Interviewer: The target is ribosome-associated translation inhibitor RaiA from Porphyromonas: MKTRVQAVNFEISQQLIDFVEKRVGKLERFYADIINADVALTVDKKEQAMNKRARITLAIKGPDLFSEKLADTFEEAVVEACEALEKQLEKHKERK

The starting antibody Fv, numbered sequentially along each chain, is: VH: EVQLVESGGGLVKPGGSLRLSCAASGFTFSNYIMHWVRQTPEKRLEWVATIKPDGSETYFPDSVKGRFTISRDNAKNSLYLQMNSLRAEDTAVYYCARGAPGLDGSPSSEIDVWGQGTTVTVSS VL: DIVMTQTPLSLSVTPGQPASISCKSSQRRVRSKGVTVLNWYLQKPGQSPQLLIYYDDNRASGVPDRFSGSGSGTDFTLKISRVEAEDVGVYYCMQRVKHTITFGGGTKVEIK

Folding the sequences together gives this model.
Amino acid sequence: MKTRVQAVNFEISQQLIDFVEKRVGKLERFYADIINADVALTVDKKEQAMNKRARITLAIKGPDLFSEKLADTFEEAVVEACEALEKQLEKHKERK
Amino acid sequence: EVQLVESGGGLVKPGGSLRLSCAASGFTFSNYIMHWVRQTPEKRLEWVATIKPDGSETYFPDSVKGRFTISRDNAKNSLYLQMNSLRAEDTAVYYCARGAPGLDGSPSSEIDVWGQGTTVTVSS
Amino acid sequence: DIVMTQTPLSLSVTPGQPASISCKSSQRRVRSKGVTVLNWYLQKPGQSPQLLIYYDDNRASGVPDRFSGSGSGTDFTLKISRVEAEDVGVYYCMQRVKHTITFGGGTKVEIK
Repeated sequence: MKTRVQAVNFEISQQLIDFVEKRVGKLERFYADIINADVALTVDKKEQAMNKRARITLAIKGPDLFSEKLADTFEEAVVEACEALEKQLEKHKERK
Repeated sequence: EVQLVESGGGLVKPGGSLRLSCAASGFTFSNYIMHWVRQTPEKRLEWVATIKPDGSETYFPDSVKGRFTISRDNAKNSLYLQMNSLRAEDTAVYYCARGAPGLDGSPSSEIDVWGQGTTVTVSS
Repeated sequence: DIVMTQTPLSLSVTPGQPASISCKSSQRRVRSKGVTVLNWYLQKPGQSPQLLIYYDDNRASGVPDRFSGSGSGTDFTLKISRVEAEDVGVYYCMQRVKHTITFGGGTKVEIK
């Protein structure tokens, strides 16, 4: 599965890219036929708590799956978004 | 070099009070979430308190809530734990601990650096 | 309350041999609280704990690649592919759910 990571309004480190790709890649164990993943990372207003936003779109057969989460760090936001997508992937698999 | 040095431990009777200090160096203290974690004589690790970088929010487990207070002085690079109504089960080595920075440098609660510890003994 | 159960409680390993440590959390609290993060720490004799693994399977800076984490949900494993003398100590897992931090009971690793 190909994962694309975009930092919308900040300069992203390779370490964060690697973390996101590794964590999003684990979604394949919930549904092997994910076509690709698009991840958009955004810093909301810099002075605010929970200002790290992760938007993840999974391309599958049928409508795309989407999750958006806010957290204090991008790591947490990405993990939260992935866990929400895991639930969506389980429901999709059940529909066969 | 990142360093955390705890002090203020000692022997205290049940019901007594004690104030622990932690001196931080080698990093910009005011940017980090900080914790207190204790290690019992049986070597179990127990989380005790968390404080946000600006001191605006604090968190405690039920076992110490209402008895312990965490505070910080960012101008002095210092973290504090005020312990009141001490009980025998509070006997432990108390560690000052730093929340790791996130990969973009933002504050995170994941502990990466621990101090050397200060011993608190609560005994009749 | 979340309970973190580590097995084994102690482990005696010949140098160069692999070691595996299990950490299991209580299912009910983990599933109801959303996102969980699992870290691993090593406390060497006479030292403070040090971070080995964060977010399940990411090695901290400077941690040798013989250490690896795996697992998901409520079941997690730390593996040491070839135990060295410097790996002796007590290993702890740590789970964080929101602001609540819970440690496992520890696994003592010894040589021979």

Designer: All structures and outcomes here are computed predictions, untested by experiment.

Interviewer: Heavy K52 forms a salt bridge with target D72. Is the antibody a worse binder after heavy K52R?

Designer: No, it is predicted to bind better, and the substitution carries forward. Arginine makes the same bridge. Light V35 gains contact with target E76 while heavy L103 loses target F19, so the contacts offer no clear explanation.

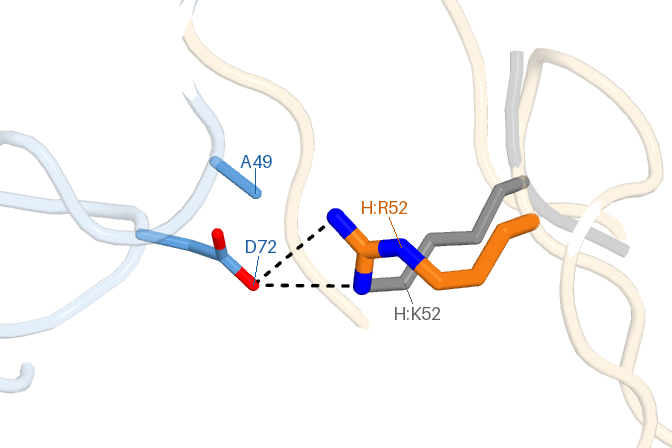
Heavy K52R near target A49 and D72, with the old side chain gray, the new orange and target residues blue. These views use one predicted model apiece and draw its polar contacts as dashes; the description keeps to bonds found in a majority of the models.

Interviewer: Heavy R52 pairs with target D72, while heavy D104 pairs with target K52 and rests against F74. Any binding benefit from heavy R52S+D104V?

Designer: None, it's a large predicted liability. No reliable binding arrangement emerges. Removing both charges probably hurts, but their effects can't be separated.

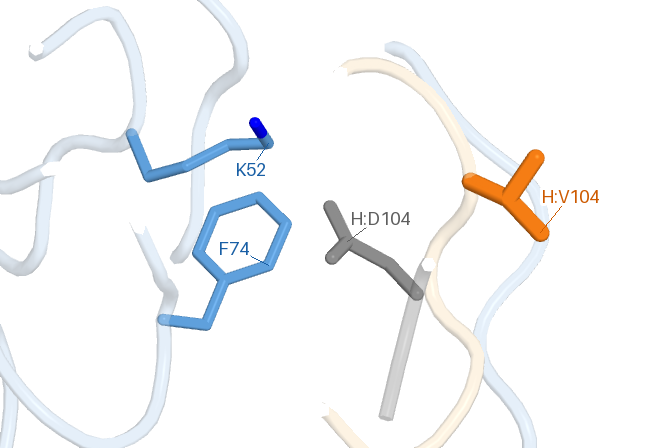
Heavy D104V near target K52 and F74.

Interviewer: Light D56 only grazes target K26. Is light D56Y likely to make the antibody stickier?

Designer: No, far less sticky in the prediction. Tyrosine hydrogen-bonds to target E83, while heavy D104 loses its salt bridge. Losing a negative charge near target K26 may contribute.

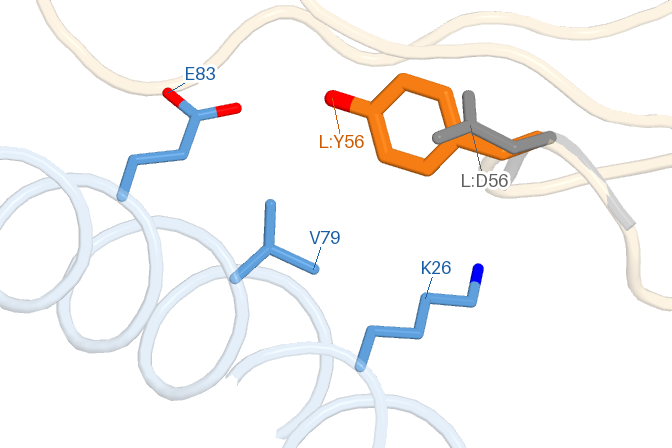
Light D56Y near target K26, V79 and E83.

Interviewer: Light Y55 lies against target F19, E75 and V79. Is binding worse after light Y55N?

Designer: Yes, predicted binding is far worse than for the best design so far, with no dependable placement. Small, polar asparagine probably can't replace the ring against these helical residues.

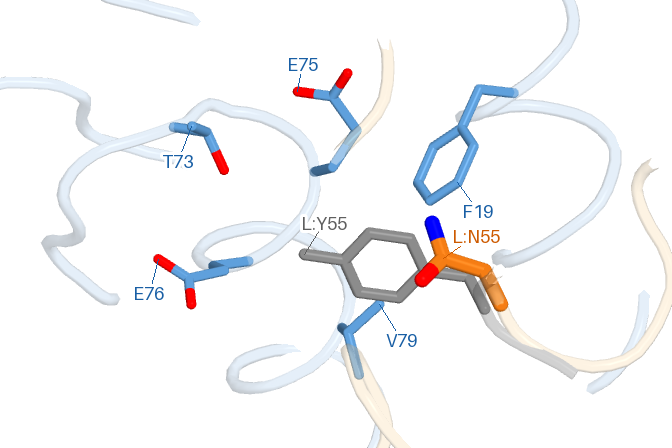
Light Y55N, overlaid on the earlier pose, near target F19, E75 and V79.

Interviewer: Light T36 brushes target V79 and E83. Any benefit from light T36I?

Designer: Yes, a predicted benefit, and it carries forward. Isoleucine makes no lasting target contact, but light V35 trades target E76 for E83, and light Y55 gains target E76. Heavy D104 loses its salt bridge. The benefit may come indirectly, through loop positioning.

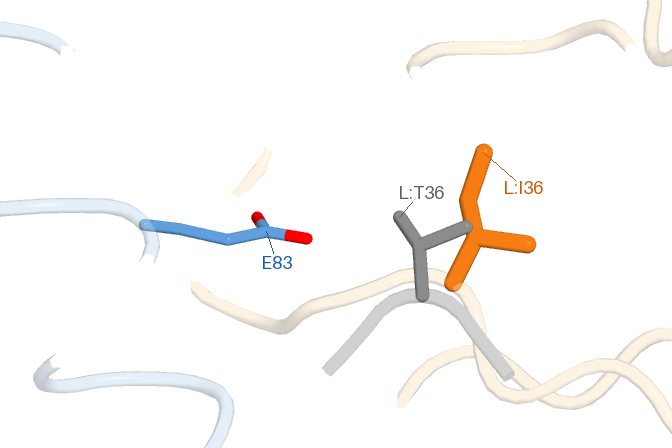
Light T36I near target E83.

Interviewer: Light D57 forms salt bridges with target K22 and K26, and also has packing and a backbone hydrogen bond with K22. Is light D57E likely to be stickier?

Designer: No, it's expected to be far less sticky. Glutamate keeps the hydrogen bond but pairs with target K26 and R29 instead. The charge is unchanged, so the extra length probably spoils the fit at target K22.

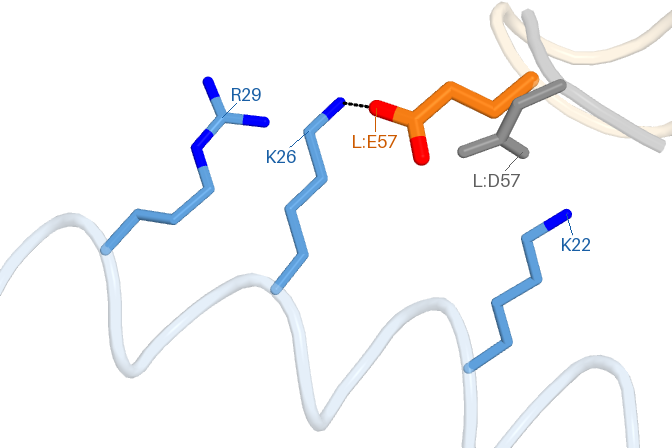
Light D57E near target K22, K26 and R29.

Interviewer: Heavy L103 nestles among target Q15, L16, F19 and E75, and light N58 touches target F19. Is binding worse after heavy L103Y + light N58Y?

Designer: Yes, far worse as modelled. The pose shifts: heavy Y103 meets target K46, while light Y58 contacts target F19, K22 and R23. Tyrosine may not fit leucine's site, though either substitution could be responsible.

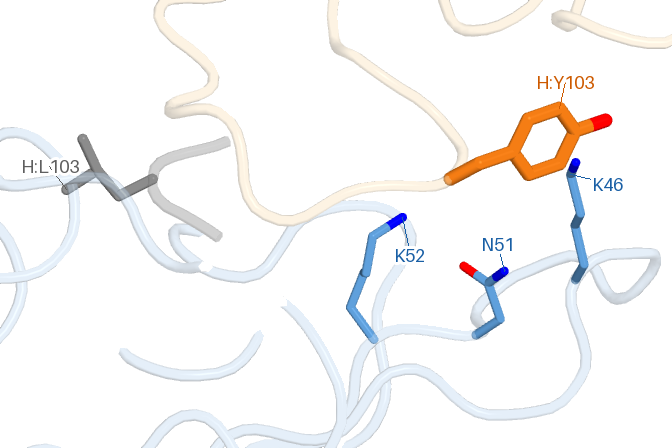
Heavy L103Y near target K46, N51 and K52, with the old binder overlaid on the new pose.

Interviewer: Heavy S108, in CDR-H3, skims target T73. Any benefit from heavy S108K?

Designer: None, it's a major predicted liability, and the antibody's placement becomes uncertain. A long, charged side chain may not fit there.

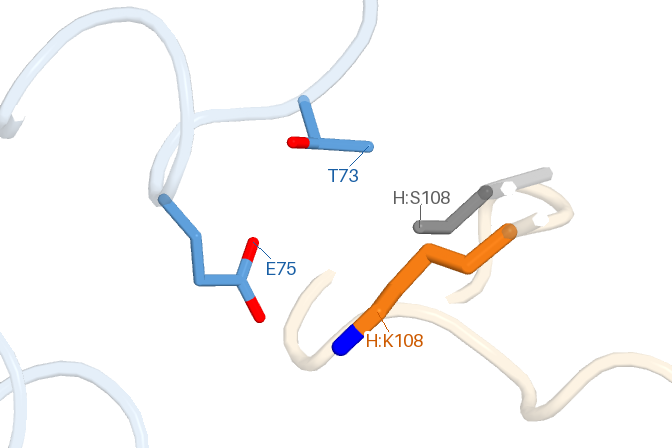
Heavy S108K near target T73 and E75.

Interviewer: Light G34, in CDR-L1, has no consistent target contact. Is light G34M likely to add stickiness?

Designer: No, the design is predicted to be less sticky. Methionine only just reaches target E83, which explains little. Perhaps the loop prefers glycine's flexibility.

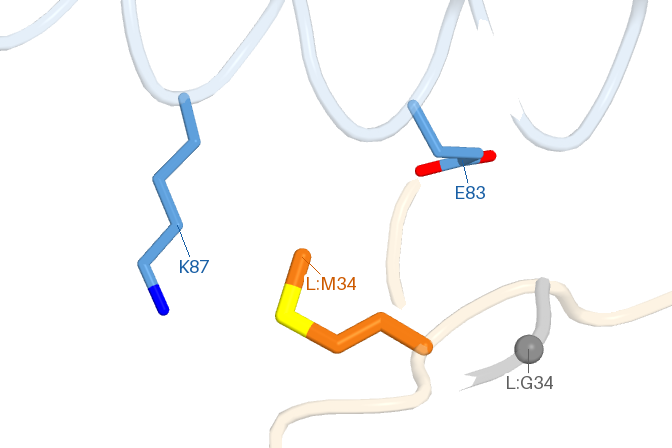
Light G34M near target E83 and K87, with the old binder overlaid on the new pose.

Interviewer: Light Y55 now touches target F19, E75, E76 and V79. Is binding worse after light Y55V?

Designer: Yes, predicted binding is far worse. Valine keeps only target F19, and heavy R52 loses its salt bridge. A small hydrophobic group apparently can't span this surface.

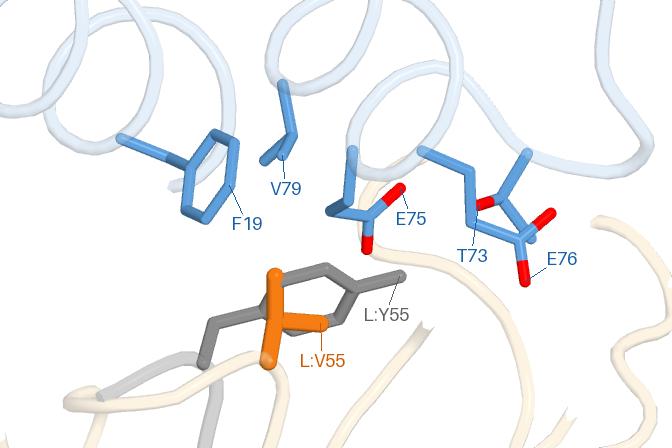
Light Y55V near target F19, E75, E76 and V79.

Interviewer: Heavy G102 lightly touches target T73 and E75. Any benefit from heavy G102D?

Designer: None, the computed penalty is large. Aspartate bonds with target K52 and the backbone of target E47, but the pose shifts and heavy L103 leaves target Q15, L16 and F19. The new bonds probably can't repay that lost packing.

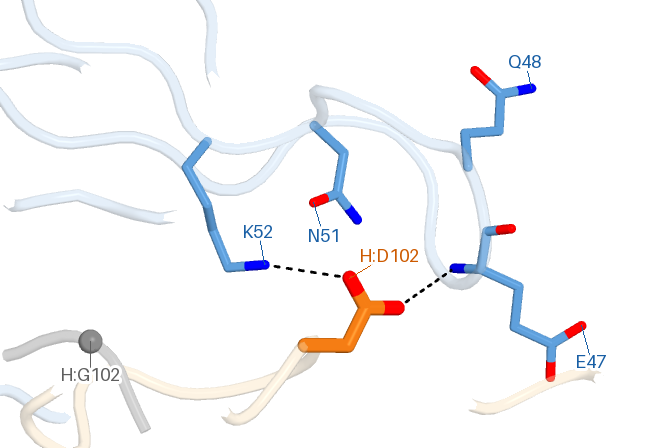
Heavy G102D near target E47 and K52, with the old binder overlaid on the new pose.

Interviewer: Besides its packing, heavy L103 makes a backbone hydrogen bond to target E75, and light D56 grazes target K26. Is heavy L103P + light D56I likely to be stickier?

Designer: No, far less sticky by prediction, with no trustworthy pose. Proline lacks a backbone hydrogen-bond donor and isoleucine removes a charge. Either could matter.

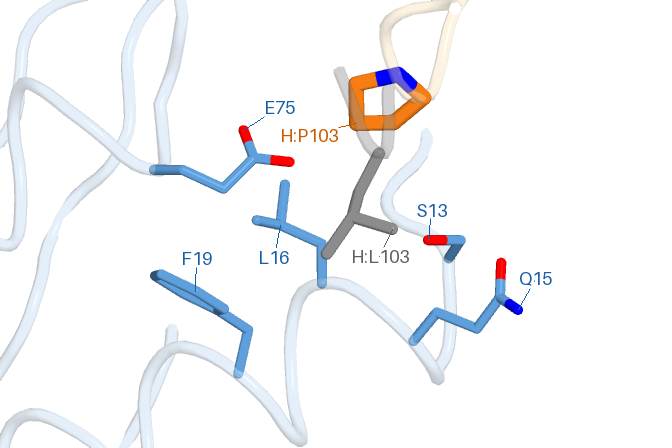
Heavy L103P, overlaid on the earlier pose, near target L16, F19 and E75.

Interviewer: Heavy S106 skirts target K52, D72 and T73, while light Y55 covers the patch around target F19 and V79. Is binding worse after heavy S106N + light Y55L?

Designer: Yes, it's predicted to be far worse, and no clear arrangement emerges. Losing the ring is a plausible cause, given the other light Y55 substitutions, but this design doesn't isolate it.

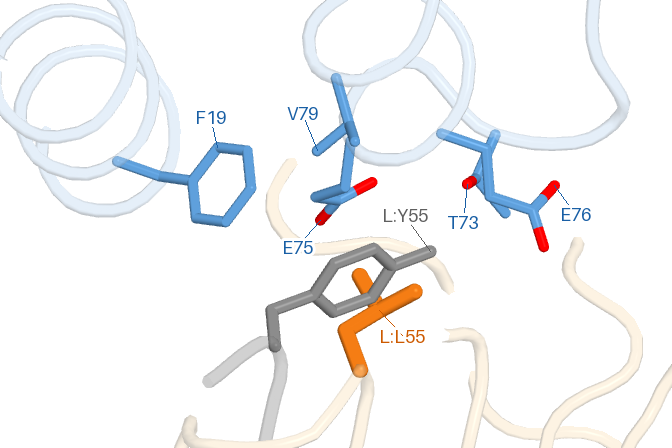
Light Y55L near target F19, E75, E76 and V79.

Interviewer: Light D57 pairs with target K22 and K26. Any benefit from light D57Q?

Designer: None, it's a severe predicted liability that leaves the pose unresolved. Glutamine is both longer and neutral, so it probably suits those lysines poorly.

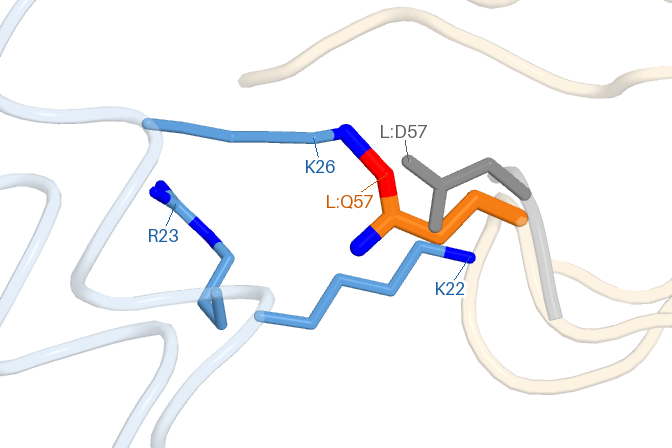
Light D57Q near target K22, R23 and K26.

Interviewer: Heavy R52 has its salt bridge to target D72. Is heavy R52Y likely to make the antibody stickier?

Designer: No, it's expected to be far less sticky. Tyrosine touches and hydrogen-bonds to target D72, but that apparently can't replace a positive charge.

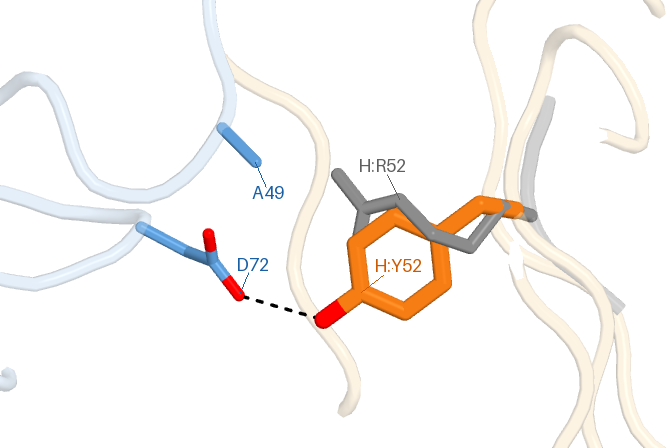
Heavy R52Y near target A49 and D72.

Interviewer: At that same bridge to target D72, is binding worse after reverting with heavy R52K?

Designer: No, predicted binding is about the same, and arginine stays. Lysine scarcely reaches target D72, so a nearby positive charge may suffice. Arginine's earlier advantage doesn't show in this design, which includes light I36.

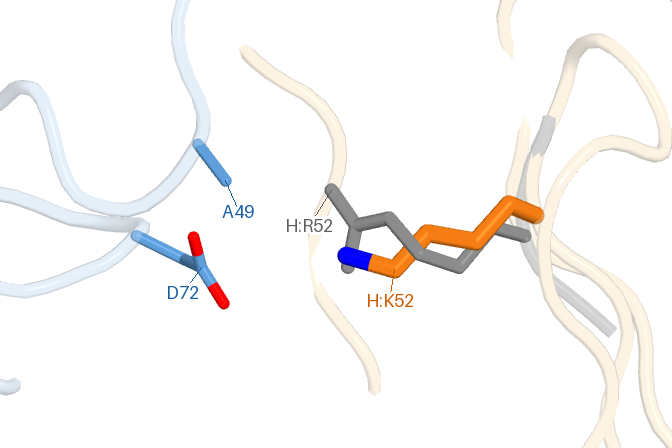
Heavy R52K near target A49 and D72.

Interviewer: Neither heavy S109 in CDR-H3 nor light I101 in CDR-L3 consistently touches the target. Any benefit from heavy S109W + light I101Y?

Designer: Yes, a predicted benefit, and both carry forward. Tryptophan rests against target D72, light Y101 makes no lasting target contact, and heavy L103 gains a backbone hydrogen bond to target S13. Added packing may help, but neither substitution alone can take the credit.

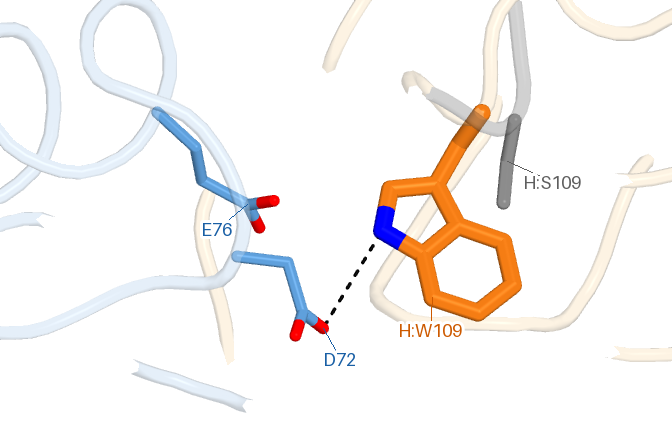
Heavy S109W near target D72 and E76.

Interviewer: Heavy L103 touches target Q15, L16, F19 and E75, with backbone hydrogen bonds to target S13 and E75. Is heavy L103A likely to be stickier?

Designer: No, far less sticky as modelled. Alanine keeps both hydrogen bonds but loses packing against target F19 and E75, suggesting that leucine's reach matters.

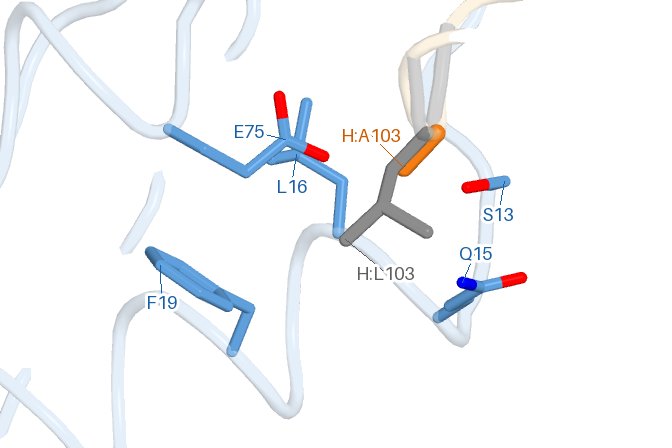
Heavy L103A near target S13, Q15, L16, F19 and E75.

Interviewer: Which design is best overall?

Designer: Heavy K52R+S109W with light T36I+I101Y. It is predicted to bind far better than the start, with a confidently modelled interface: VH: EVQLVESGGGLVKPGGSLRLSCAASGFTFSNYIMHWVRQTPEKRLEWVATIRPDGSETYFPDSVKGRFTISRDNAKNSLYLQMNSLRAEDTAVYYCARGAPGLDGSPSWEIDVWGQGTTVTVSS VL: DIVMTQTPLSLSVTPGQPASISCKSSQRRVRSKGVIVLNWYLQKPGQSPQLLIYYDDNRASGVPDRFSGSGSGTDFTLKISRVEAEDVGVYYCMQRVKHTYTFGGGTKVEIK

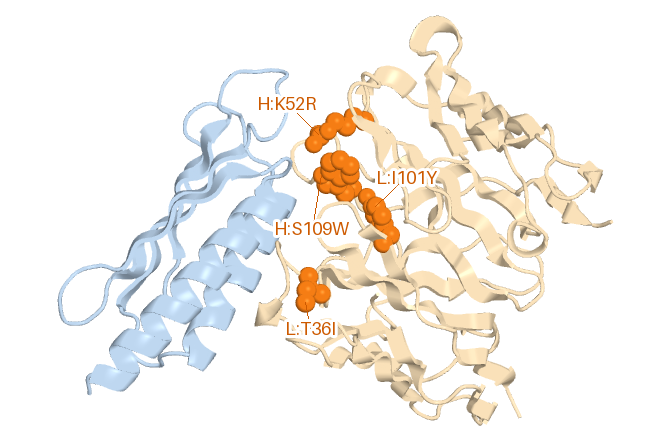
The final complex, with the target pale blue, the binder pale orange and side chains that differ from the start as orange spheres.

Interviewer: What does this target want from a binder?

Designer: The predictions favor leucine at heavy 103 and tyrosine at light 55, covering the helical surface around target F19, E75 and V79. Around them, they favor matched charges: a short aspartate at light 57 for target K22 and K26, and arginine or lysine at heavy 52 near target D72. Light I36 helps, as do heavy W109 and light Y101 together.

Light V35 adds packing, and light R29 and R96 pair with target E83 and E76 respectively, though no substitution tests these positions.

The predictions argue against shrinking heavy L103 or light Y55, lengthening light D57, neutralizing heavy 52, or putting tyrosine at light 56. They also favor keeping heavy G102, heavy S108 and light G34 small, since a residue with little contact doesn't necessarily have room to grow.